The target is the RNA polymerase sigma-70 region 2 domain-containing protein from Puia dinghuensis.

Target sequence: MKNQAPKPKTQQAMKEMDPYAEEQELLLALEKREVKAFLRLFKDYNDDLMIFAYSQLNNQKKAEETVQELFEELWSAGRFKEIKPPIYKFLVGELSRICESKISQ

Starting nanobody, numbered sequentially along the chain: EVQLQASGGGLVQAGGSLRLSCAASRSISNARLLGWYRQAPGKQRELVASIFLNGLKYYPDSVKGRFAISRDNAENTVYLQMNSLKPEDTAVYYCNTMDSVTDEFWGQGTQVTVSS

All structures and binding effects here are a model's predictions, plausible but unmeasured.

## Variant 1: Val101Lys + Glu104Phe

With Val101Lys + Glu104Phe, the predicted complex is looser than with the starting nanobody, our first template. In the binder's CDR3 loop, Val101 rests against target Met50, Tyr54 and Gln60, while Glu104 grazes that tyrosine. The variant cannot be placed reliably. A charged lysine may suit this largely nonpolar patch poorly, but either substitution could be responsible.

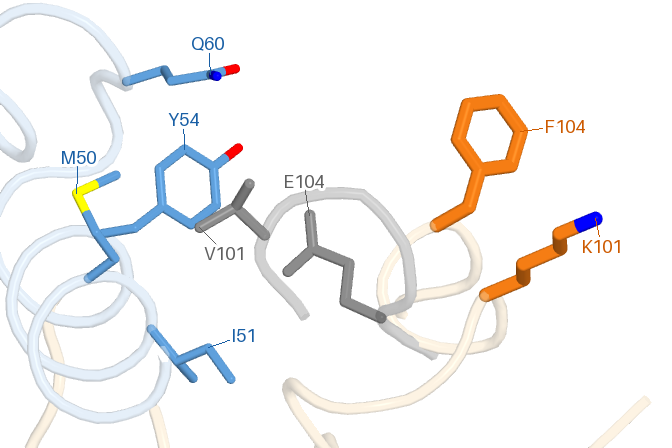
Val101Lys + Glu104Phe laid onto the template's pose, with old side chains gray, new ones orange, and target Met50, Ile51, Tyr54 and Gln60 blue. Each close-up shows one of several predicted models, with close polar atoms joined by dashes; the text follows the consensus of the predictions, so the two can differ.

## Variant 2: Ser29Ala + Met98Gln + Glu104Gln

Predicted affinity increases over the template following Ser29Ala + Met98Gln + Glu104Gln. In CDR3, neutral Gln104 settles against target Tyr54, while Gln98 keeps methionine's contact with target Ile51 but loses the tyrosine. Position 29, in CDR1, makes no lasting contact either way. The new packing may help, though no substitution is isolated. This becomes the template.

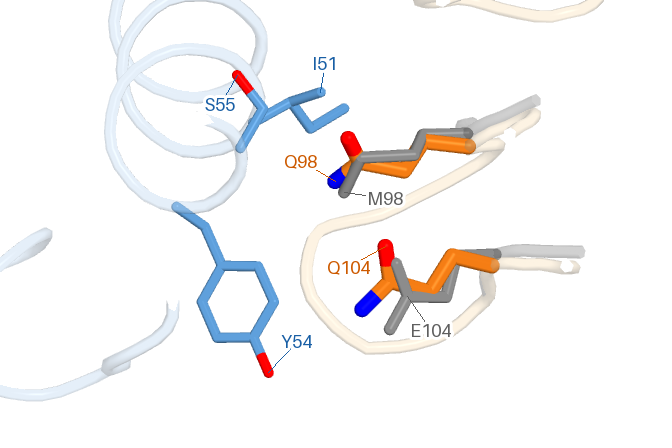
Met98Gln + Glu104Gln beside target Ile51, Tyr54 and Ser55.

## Variant 3: Val101Ile

For Val101Ile, the model expects binding to hold. The larger isoleucine keeps target Met50 and Ile51 but gives up Tyr54 and Gln60, while binder Gln44 picks up target Ile103. These changes may cancel out, and the template stays.

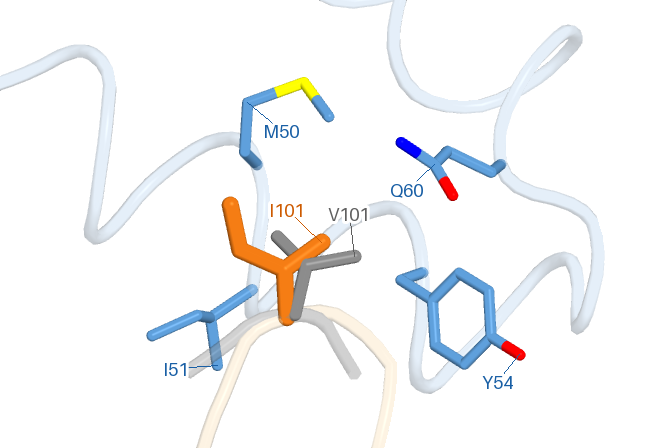
Val101Ile with target Met50, Ile51, Tyr54 and Gln60.

## Variant 4: Ser50Asp

The complex bearing Ser50Asp is predicted to be looser than the template's. In CDR2, Ser50 only brushes target Phe52, whereas aspartate hydrogen-bonds to target Ser55. Binder Tyr58 also gains a hydrogen bond to target Gln56, while binder Val101 loses target Ile51. The contacts alone do not explain the decline, and the variant is set aside.

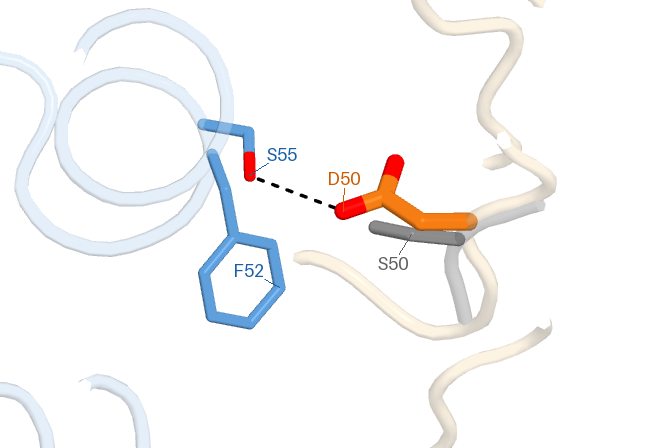
Ser50Asp near target Phe52 and Ser55.

## Variant 5: Tyr58Leu + Ser100Asp

Computed affinity drops far below the template's following Tyr58Leu + Ser100Asp. Tyr58, in CDR2, lies against target Phe52 and Ser96 and hydrogen-bonds to target Glu100; Ser100, in CDR3, merely skims target Ile51. No dependable binding arrangement emerges. Losing the tyrosine looks costly, though this pair cannot separate that from the added charge.

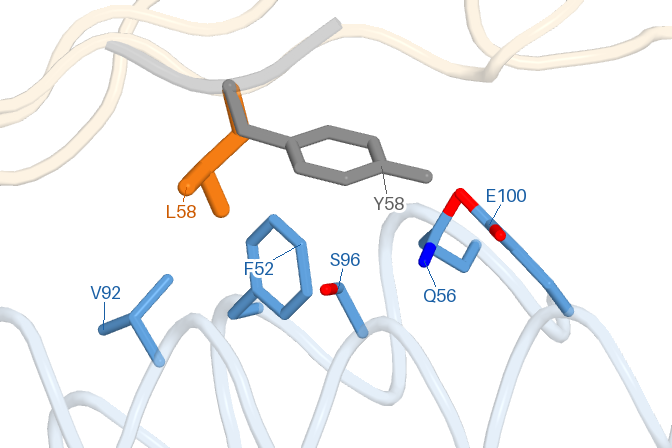
Tyr58Leu laid onto the template's pose, with target Phe52, Gln56, Val92, Ser96 and Glu100.

## Variant 6: Leu56Pro + Val101Met

For Leu56Pro + Val101Met, the model expects binding to fall. Leu56, in CDR2, nestles against target Tyr88, Lys89 and Val92, and binder Val101 covers the patch around target Met50. The variant's placement is uncertain. Proline may distort CDR2, or the longer methionine may fit poorly; neither is kept.

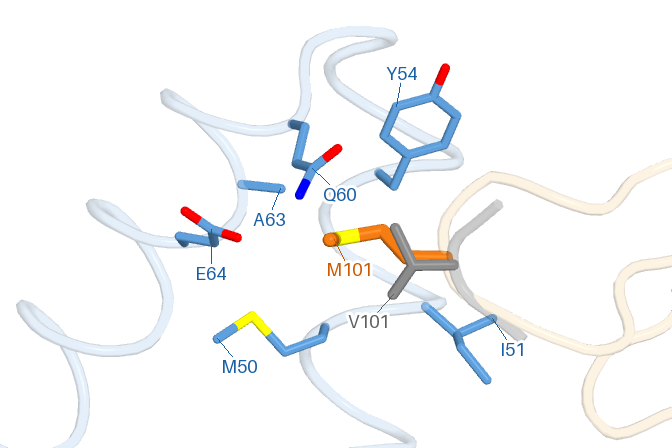
Val101Met with target Met50, Ile51, Tyr54, Gln60, Ala63 and Glu64.

## Variant 7: Asp99Asn

The modelled complex with Asp99Asn is about as tight as the template's. Asp99, in CDR3, has only a glancing contact with target Ile51, and asparagine makes no persistent one. The charge seems to matter little in this background, and the template is unchanged.

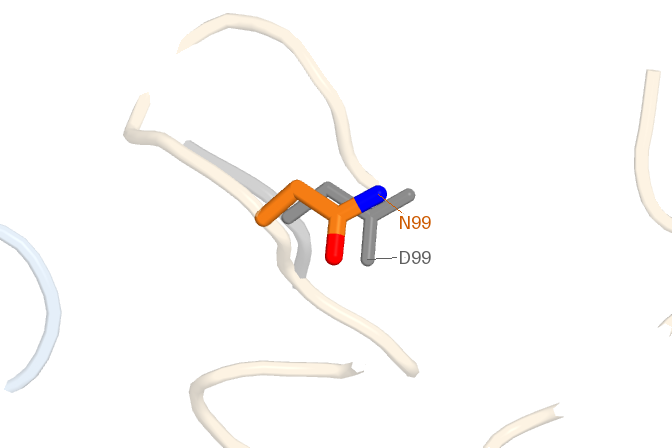
Asp99Asn, with no target residue close enough to draw.

## Variant 8: Tyr58Leu

Predicted affinity decreases sharply from the template following Tyr58Leu alone, and again the binder has no reliable placement. This substitution is therefore damaging even without Ser100Asp. Leucine is hydrophobic, but presumably cannot replace both the ring that meets target Phe52 and the hydrogen bond to target Glu100. Tyrosine stays.

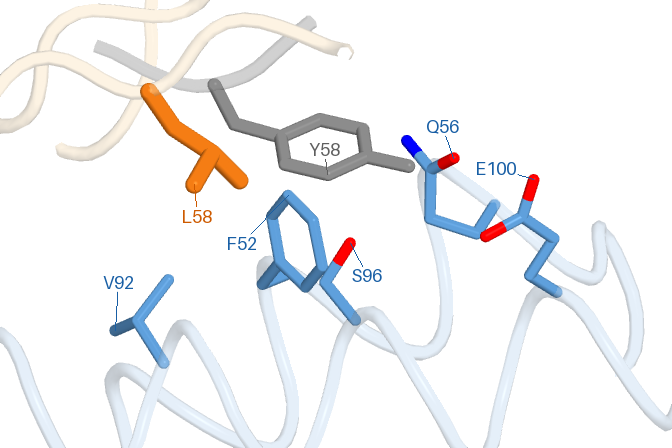
Tyr58Leu among target Phe52, Gln56, Val92, Ser96 and Glu100.

## Variant 9: Gln98Met

For Gln98Met, the model expects binding to rise. Glutamine reaches only target Ile51, whereas the restored methionine spans Ile51, Tyr54 and Ser55, although binder Val101 lets go of that isoleucine. A flexible, nonpolar chain seems better suited to this helix face, suggesting that variant 2 improved despite Met98Gln. This is the new template.

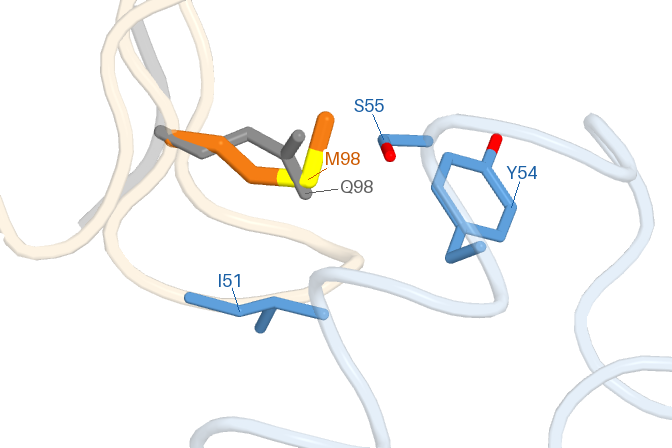
Gln98Met against target Ile51, Tyr54 and Ser55.

## Variant 10: Val101Ile

The complex bearing Val101Ile is now predicted to be tighter than the template's. Isoleucine retains valine's contacts with target Met50, Tyr54 and Gln60, and its extra carbon may fill the patch more fully. The only difference from variant 3 is methionine at binder position 98, so the benefit appears to depend on that neighbour. Ile101 is carried forward.

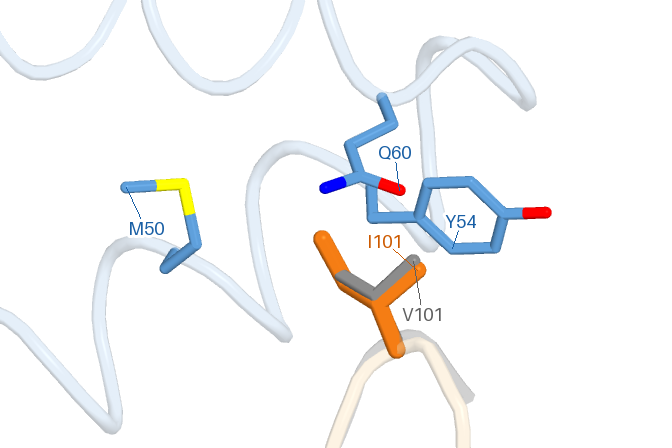
Val101Ile beside target Met50, Tyr54 and Gln60.

## Variant 11: Arg32Asp + Leu33Asn + Ser100Gly

Against the template, computed affinity falls steeply following Arg32Asp + Leu33Asn + Ser100Gly. In CDR1, Arg32 forms a salt bridge with target Asp48, and Leu33 leans on target Ile51 and Phe52; binder Ser100 hardly engages. The model cannot settle on a pose. Charge repulsion, lost hydrophobic packing and a floppier CDR3 are all plausible causes.

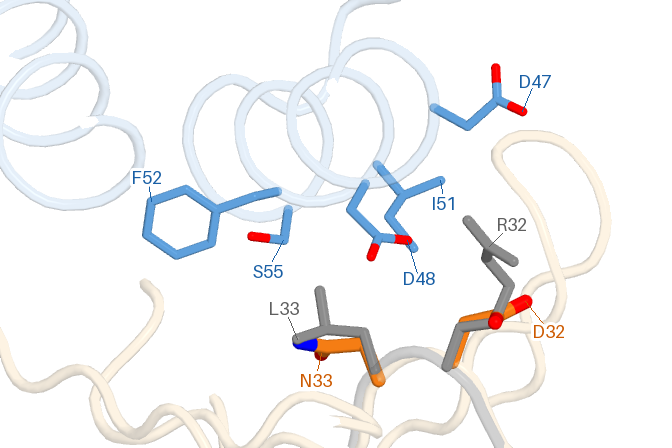
Arg32Asp + Leu33Asn laid onto the template's pose, with target Asp47, Asp48, Ile51, Phe52 and Ser55.

## Variant 12: Leu33Gln + Asp99Gly

For Leu33Gln + Asp99Gly, binding is expected to fall. Binder Gln33 keeps target Ile51 but loses target Phe52. Binder position 99 still just grazes Ile51, which binder Arg32 now also contacts. A polar amide may suit this oily surface poorly, or glycine may loosen CDR3. The template stands.

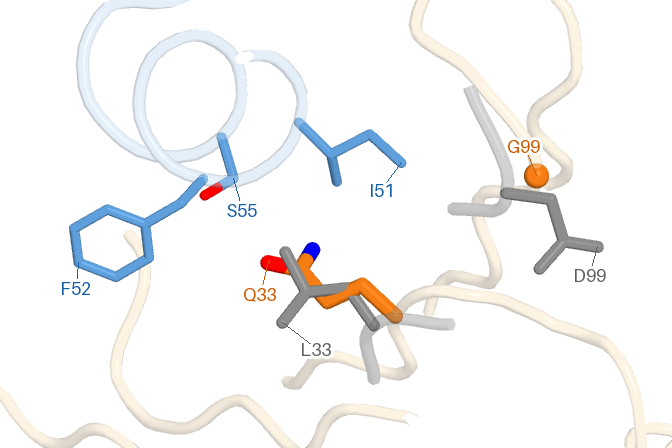
Leu33Gln + Asp99Gly near target Ile51, Phe52 and Ser55.

## Variant 13: Ser50Asp + Asp99Asn

With Ser50Asp + Asp99Asn, the predicted complex is tighter than the template's. Binder Asp50 again hydrogen-bonds to target Ser55, binder position 99 remains peripheral, and binder Leu33 slips off target Phe52.

Separately, on an earlier template, these substitutions were unfavorable and neutral, respectively. Removing one negative charge may offset adding another, but Met98 and Ile101 have also arrived since, so the cause is unresolved. Both substitutions join the template.

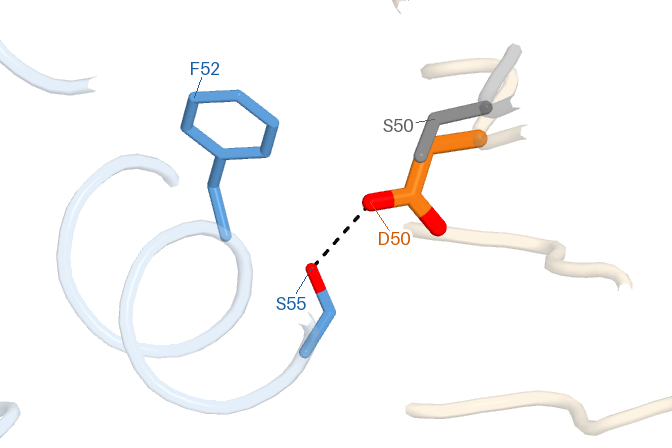
Ser50Asp beside target Phe52 and Ser55.

## Variant 14: Asn30Gly

Predicted affinity is maintained following Asn30Gly. Neither residue at this CDR1 position holds a contact with the target, which probably explains the indifference. The template keeps asparagine.

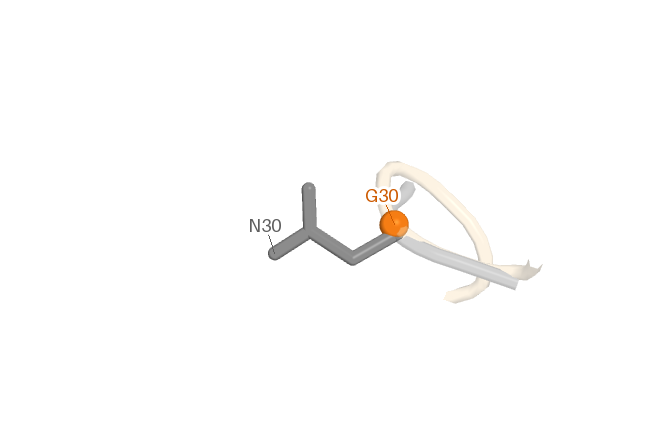
Asn30Gly, with no target residue near enough to show.

## Variant 15: Phe52Tyr

For Phe52Tyr, the model expects binding to fall dramatically. The binder's Phe52, in CDR2, sits among the target's own Phe52, Tyr88 and Val92, and the variant yields no trustworthy pose. Tyrosine adds just a hydroxyl, which may crowd this hydrophobic cluster or be buried without a partner. Phenylalanine stays.

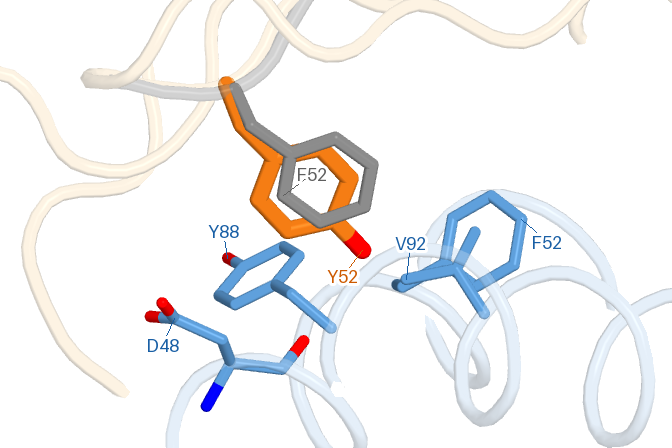
Phe52Tyr laid onto the template's pose, with target Asp48, Phe52, Tyr88 and Val92.

## Variant 16: Ala29Ser + Asn30Gly

The modelled complex bearing Ala29Ser + Asn30Gly is about as tight as the template's. Neither CDR1 position engages the target consistently, before or after, and the substitutions are not adopted.

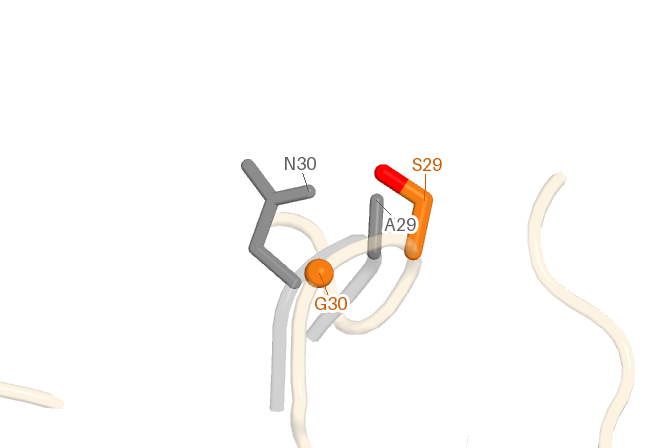
Ala29Ser + Asn30Gly, with no target residue within drawing range.

## What this target wants

The best design is variant 13, which differs from the start by Ser29Ala + Ser50Asp + Asp99Asn + Val101Ile + Glu104Gln. It is predicted to bind far better, with a confidently modelled interface.

Final sequence: EVQLQASGGGLVQAGGSLRLSCAASRSIANARLLGWYRQAPGKQRELVADIFLNGLKYYPDSVKGRFAISRDNAENTVYLQMNSLKPEDTAVYYCNTMNSITDQFWGQGTQVTVSS

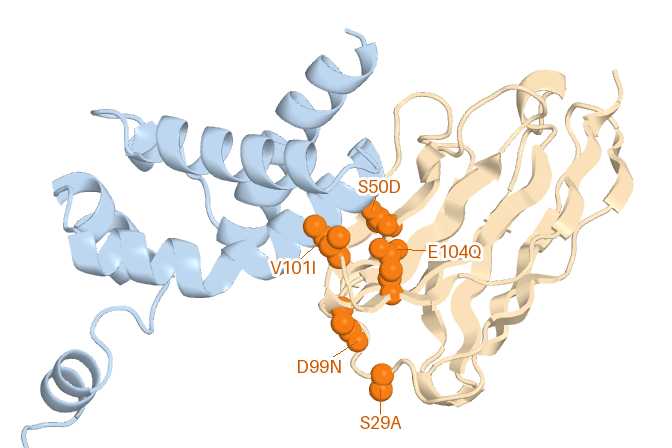
The whole final complex, with the target pale blue, the binder pale orange and side chains that differ from the start as orange spheres.

The predictions favor hydrophobic coverage of the target's helices. In CDR2, that means Phe52 against target Phe52, Tyr88 and Val92, with Leu56 alongside. In CDR3, it means Met98 across target Ile51, Tyr54 and Ser55, paired with Ile101 on target Met50, Tyr54 and Gln60. Binder Leu33 covers target Ile51, while framework Tyr37 and Leu47, never varied, rest on target Ser55.

Polar contacts complete the interface: binder Arg32 pairs with target Asp48, and binder Tyr58 combines aromatic packing with hydrogen bonds to target Gln56 and Glu100. Binder Asp50 bonds to target Ser55, but is favored only in the later background that includes Asn99.

The predictions argue most clearly against leucine at binder position 58 and tyrosine at 52. Lysine or methionine at 101, proline at 56, an acid at 32 and polar residues at 33 are also suspect, though tried only in combinations. Positions 29 and 30 tolerate the small changes tried, while substitutions at 50 and 101 are best judged together with the rest of the binder.